# Editing an antibody Fv against a peptidyl-prolyl cis-trans isomerase

The Fv covered a surface of strands and loops on a peptidyl-prolyl cis-trans isomerase, where nonpolar side chains mixed with charged and polar ones. Nothing was made or assayed: all structures and binding effects were computed.

Target: MSTVKNGSSVKVHYRGTLNDGTEFDSSYERGETLDFQVGTGQMIPGFDSGVVGMTAGETKTITIEPEMGYGNVNPQAITEVAKTQFPDDFDFAIGATVHGQGPQGPIMAKILAENPDTIQLDFNHPLAGETLTFEVEMVEIS

Starting design: VH: QVQLQQSGPDVVRPGVSVKISCKGSGYTFILYDMHWVKQSHAKSLEWIGVIDPLKGETKYNQKFKGKAAITVDKSSSTAYLELARLTSEDSAIYYCASEEWGSGNFYWGQGTSVTVSS VL: DIVLTQSPATLSVTPGDSVSLSCRASQTIFNVLHWYQQKSHESPRLLIKYASTLESGIPSRFSGSGSGTDFTLSINSVETEDFGMYFCQQILIEPYTFGAGTKLELK

This is the structural model for those sequences.
């Protein structure tokens, strides 16, 4: 009976949920398997490592802490920006998306707070700090 | 590959409501803000609003407040646009458009035609 | 609301011609402007992000330039598949607004 190891090519079905039960991703909704080579960095680290040792037909629940998922909340990605850097009629509504151009290309952030002369922008990934729970079904091991 | 599949055309009488669906696939639905856009006669485009599917927060163009309601069903990866108390001015093609976090790419549905006919 | 004024309204050309389409904003939007192509019976297709960044899969004959209030979409050597409508959109200030479009058509 083959078991998944680094280098294995696999086909899986999965359902991913957050701690509050919100489903954030599902192969079942797409109607096709997720196919990847284990140990090559194609998947988030916790998912990639979590499938090691599975056999075909096995179902496994994988719980991924933020550091092995989309990362912890990075406090340095939360930045104070002067309001004077924005057009005069810019709406500083909490939760609004700010689009702009950074040194490495386009950037997006959410407004977390408005202060008298600054706004607080959050550049973190939307799932940063989230614990992820995957139900994984191993369909095929090659 | 992001795919957005919208519900089929509607022909409705004035004064009723219509609800348009937009099902997303090929991507993680709750990570992409979902926008709605109206394209009326003469091909003009108007932004209706946006929903953050993860948090459920909405923003509307003031022109459409009271006319449009944007919702999502996370479990089916589907966004909805409801248009209330339709008039002939609401006859248009309505698009959903999914905005990818980080890159800022927009991916568009095929459009849903709404015709308000007496 | 930010008004985007596109000119010309219609541009009639022969394949092989090079053209420039204009979009002018009523106030500075820095470079936070997208360009879309819409062919007959199709949804809009993103061509250019943030005034000048070419979207993946878009032919290199398309380019964008400008910042502040004046923006240009250039098509070097128009091909027959390029005919259709072109829209600019600003996404700096809600409501996000579009220009009225430029129709690129065969002369």

H: and L: mark the binder's heavy and light chains, and unprefixed residues belong to the target. Numbering is sequential along each chain. Each variant was built on, and compared with, the best design so far.

1. When H:E57->F was introduced, predicted binding improved. The CDR-H2 glutamate had only grazed G95, whereas phenylalanine lay against A93, I94, G95 and A96. This nonpolar stretch offered no charged partner, which probably favored the ring. The edit was carried forward.

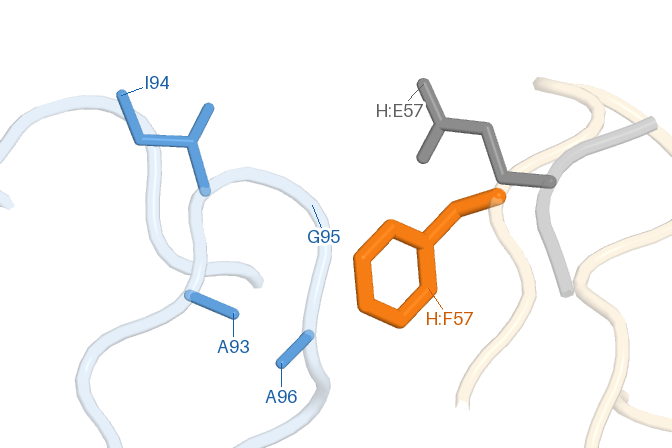
H:E57->F beside target A93 to A96, with the old side chain gray, the new one orange and target residues blue. Only one of the repeated predictions is pictured each time, with dashes for its possible hydrogen bonds; the text counts only contacts that most of the models share.

2. The prediction for L:Y96->M was probably no real difference in affinity. The CDR-L3 tyrosine had rested against H99, which methionine scarcely reached. New contacts elsewhere, including H:K59 with D91, may have compensated. The edit was not kept.

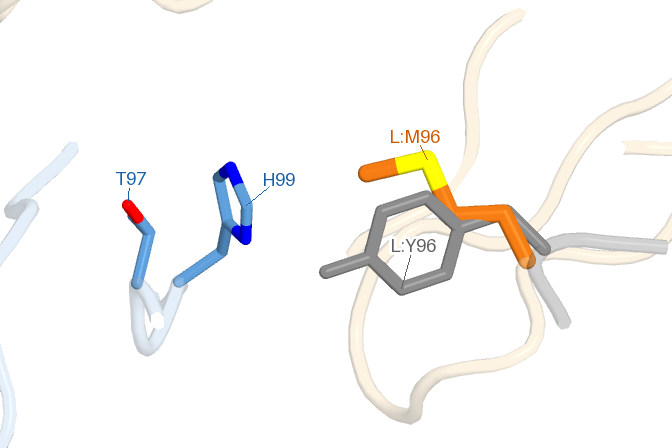
L:Y96->M with target T97 and H99.

3. H:L54->M + L:F30->R moved predicted binding neither way. Methionine in CDR-H2 preserved leucine's nonpolar contact with P126 and L127. In CDR-L1, a ring against P87 gave way to an arginine hydrogen bond with the Q85 backbone, possibly an even trade. Neither edit was kept.

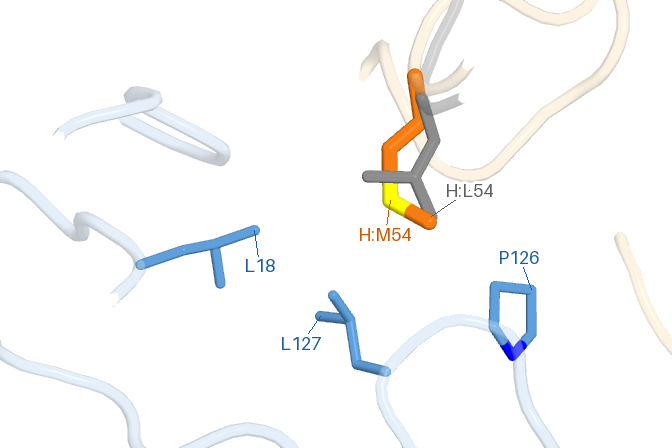
H:L54->M with target L18, P126 and L127.

4. Upon H:T28->W + H:E99->K, the complex was predicted to form far less readily. Tryptophan in CDR-H1 reached F24, Y70 and F134 but gave up threonine's contact with D25. Lysine in CDR-H3 still hydrogen-bonded to H99, though it no longer packed against it. Added bulk, or a reversed charge facing a surface bearing K110, could have been responsible. Both were discarded.

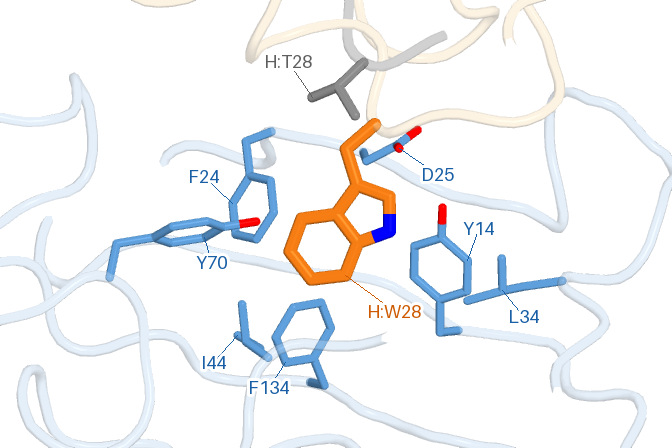
H:T28->W with target F24, D25, Y70, F134 and their neighbors.

5. With H:F57->E + L:I91->L in place, modelled binding weakened. Restoring glutamate removed the packing along A93 to A96, while leucine in CDR-L3 retained isoleucine's packing and backbone hydrogen bond with H99. Salt bridges from H:K23 to E29 and H:K59 to D91 also disappeared. Given variant 1, losing the ring was the likely cause. Both edits were dropped.

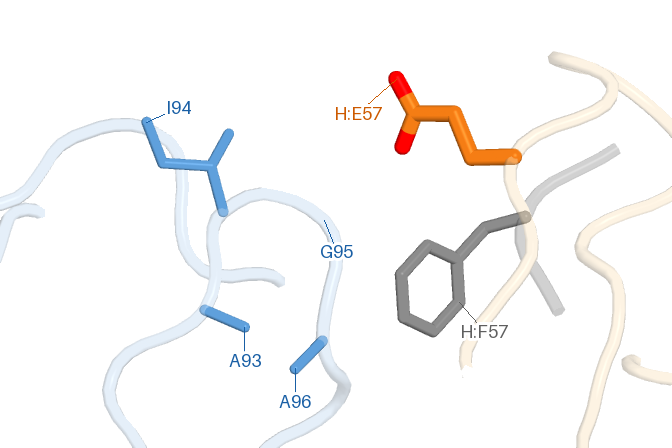
H:F57->E with target A93 to A96.

6. H:Y27->W was judged likely to leave affinity about the same. The CDR-H1 tyrosine had just brushed R30, whereas tryptophan settled among Y14, L34, F47 and F134. These hydrophobic partners suited an indole, so the contacts did not explain the absence of a gain. Tyrosine was retained.

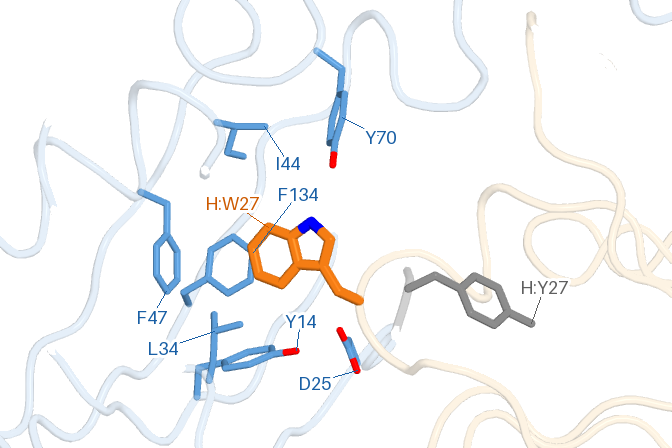
H:Y27->W with target Y14, L34, F47 and F134, the old binder superimposed on the new pose.

7. L:I91->F + L:I93->Q produced essentially no shift in predicted binding. Phenylalanine held the same backbone hydrogen bond to H99, a bond requiring no particular side chain, and still packed there. Glutamine exchanged isoleucine's P87 contact for a hydrogen bond to D89 and packing on F90, while L:Y96 lost its packing with H99. The pair was set aside.

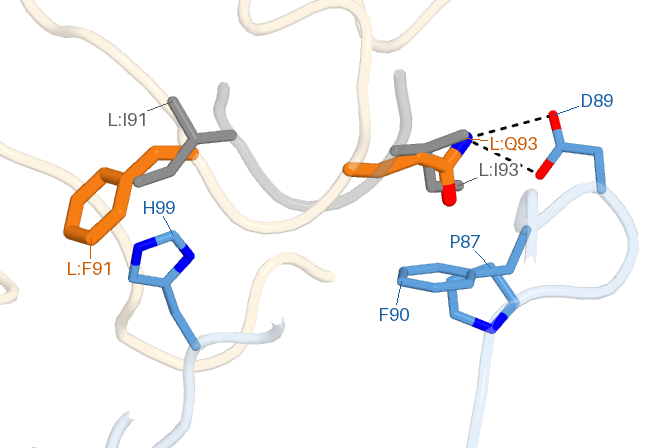
L:I91->F + L:I93->Q with target P87, D89, F90 and H99.

8. After H:G102->L + L:Q27->W + L:Y50->F, the complex was predicted to form more readily. Leucine in CDR-H3 lay against P106, I107 and M108, where glycine had offered almost nothing. Tryptophan in CDR-L1 replaced a hydrogen bond to D89 with packing on F86 and P87. Phenylalanine in CDR-L2 kept the P106 contact but lost H99. Covering more nonpolar surface plausibly drove the gain, although no edit could be credited alone. All three were carried forward.

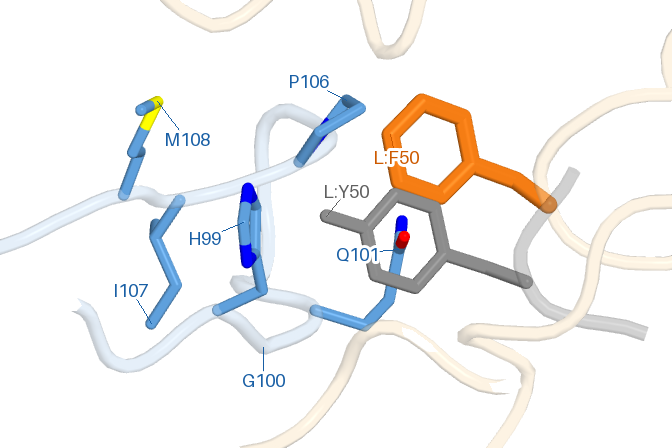
L:Y50->F with target H99 to Q101 and P106 to M108.

9. Introducing H:L31->F + L:E94->Q + L:Y96->S weakened predicted binding. Phenylalanine in CDR-H1 extended leucine's L127 contact to Y70 and H125. In CDR-L3, however, glutamine loosened the contact with T97, serine lost tyrosine's light touch on T97 and H99, and L:I93 left V98. A less well seated CDR-L3 was one possible cause, and an ill-fitting ring another. None was kept.

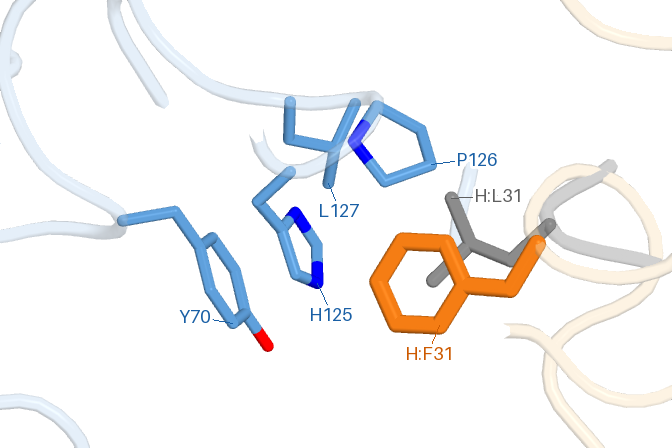
H:L31->F with target Y70 and H125 to L127.

10. The prediction for H:I30->V + H:D33->W + H:E100->D was a large loss of affinity. No reliable bound structure emerged, so the new contacts were unknown. Previously, H:I30 had packed on F24, H:D33 had formed a salt bridge with K110, and H:E100 had grazed M108. Replacing the charged partner of K110 with a bulky ring was the leading, unproven suspect. The variant was discarded.

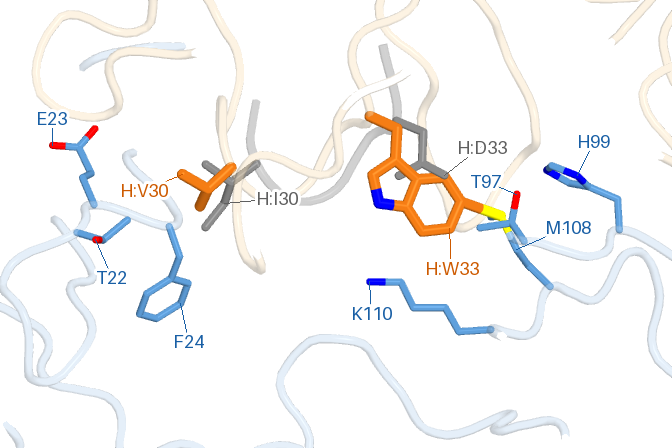
H:D33->W + H:I30->V with target F24, K110 and surrounding residues.

11. On its own, L:E94->Q left predicted binding level. Glutamine packed on T97 as glutamate had and added a hydrogen bond to its backbone. The charge seemed dispensable, suggesting that the loss in variant 9 involved the other edits. Glutamate stayed.

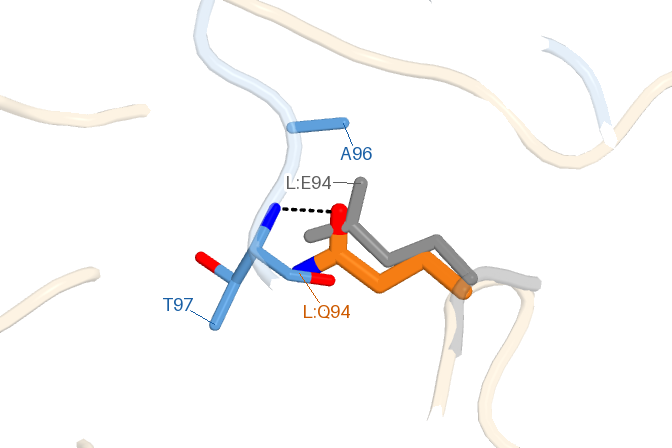
L:E94->Q with target A96 and T97.

12. Upon L:N31->A, the modelled complex formed about as readily. Alanine gave up the CDR-L1 asparagine's hydrogen bond and most of its contact with Q101, and L:V32 lost its packing on H99. The polar pairing may have been worth little more than the bonds to water it replaced. The edit was not adopted.

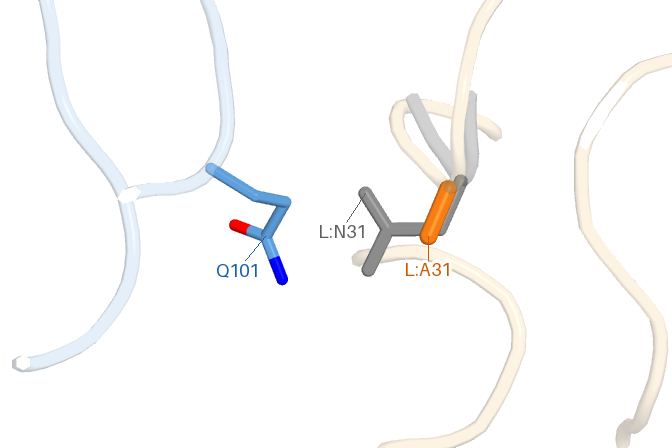
L:N31->A with target Q101.

13. When H:D52->E was introduced, predicted binding was essentially unchanged. The CDR-H2 aspartate had formed a salt bridge with K110, whereas the longer glutamate only skimmed G95 and K110. That bridge appeared expendable, perhaps because H:D33 still paired with the lysine. Aspartate was retained.

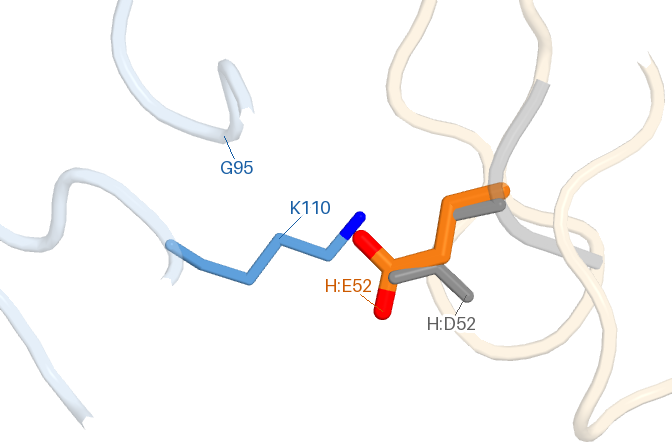
H:D52->E with target G95 and K110.

14. H:T28->S + H:I30->V was computed to give a probable gain in affinity. Serine kept threonine's hydrogen bond to D25 and added bonds to R30 and the F24 backbone. Valine packed on T22 as well as F24, and the H:G26 backbone bonded to E29. Removing a methyl group at each position may have let CDR-H1 sit closer. The result also made valine an unlikely sole cause of the loss in variant 10. Both edits were carried forward.

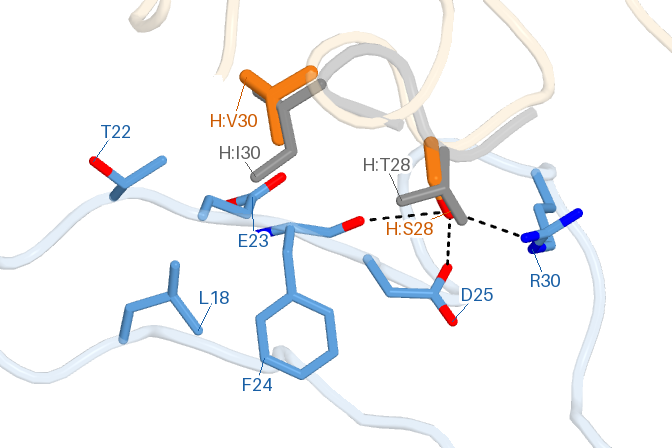
H:T28->S + H:I30->V with target T22 to D25 and R30.

15. H:S28->G + H:L54->F + L:Y96->F pushed predicted binding neither up nor down. Glycine lost serine's hydrogen bonds, and H:F54 met L18 and E130 instead of P126. L:F96 packed on T97 and H99, replacing the hydroxyl's hydrogen bond to H99. New contacts, including a salt bridge from H:K65 to D91, may have offset the losses. None of the edits was kept.

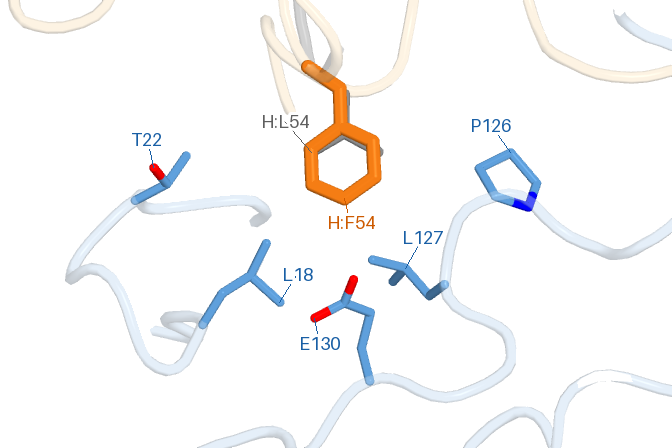
H:L54->F with target L18, P126, L127 and E130.

Variant 14 was the best overall. It carried H:T28->S + H:I30->V + H:E57->F + H:G102->L + L:Q27->W + L:Y50->F and was predicted to bind far better than the start, with a confidently modelled interface.

Final design: VH: QVQLQQSGPDVVRPGVSVKISCKGSGYSFVLYDMHWVKQSHAKSLEWIGVIDPLKGFTKYNQKFKGKAAITVDKSSSTAYLELARLTSEDSAIYYCASEEWLSGNFYWGQGTSVTVSS VL: DIVLTQSPATLSVTPGDSVSLSCRASWTIFNVLHWYQQKSHESPRLLIKFASTLESGIPSRFSGSGSGTDFTLSINSVETEDFGMYFCQQILIEPYTFGAGTKLELK

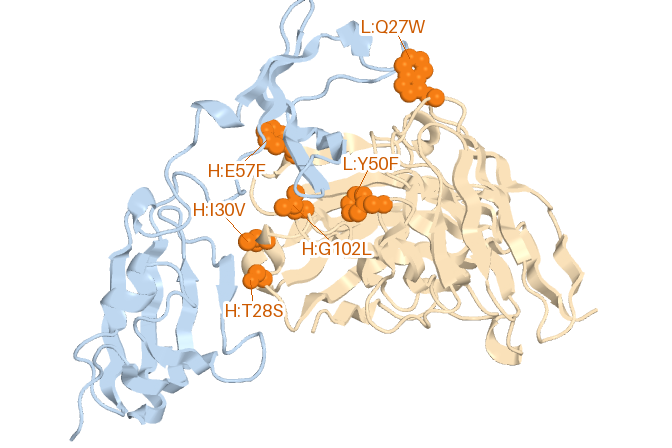
The final complex, with the target pale blue, the binder pale orange and side chains differing from the start as orange spheres.

The predictions favored hydrophobic side chains over the target's nonpolar patches. The clearest case was phenylalanine at H:57 against I94 and G95. Leucine at H:102 on I107 and M108, tryptophan at L:27 on F86 and P87, and phenylalanine at L:50 on P106 were supported only as a group. Along T22 to D25, the favored pair was a small hydrogen-bonding residue at H:28 and a compact aliphatic one at H:30.

The remaining core comprised H:D33 paired with K110, H:W101 against M108, H125 and P126, and hydrogen bonds to H99 from H:E99 and the CDR-L3 backbone. H:52, H:54, L:31, L:91 and L:94 tolerated the substitutions tried. The predictions argued against glutamate at H:57 and, from combined edits only, against tryptophan at H:28 or H:33, lysine at H:99, phenylalanine at H:31 and serine at L:96. Extra aromatic contact alone did not ensure better predicted binding.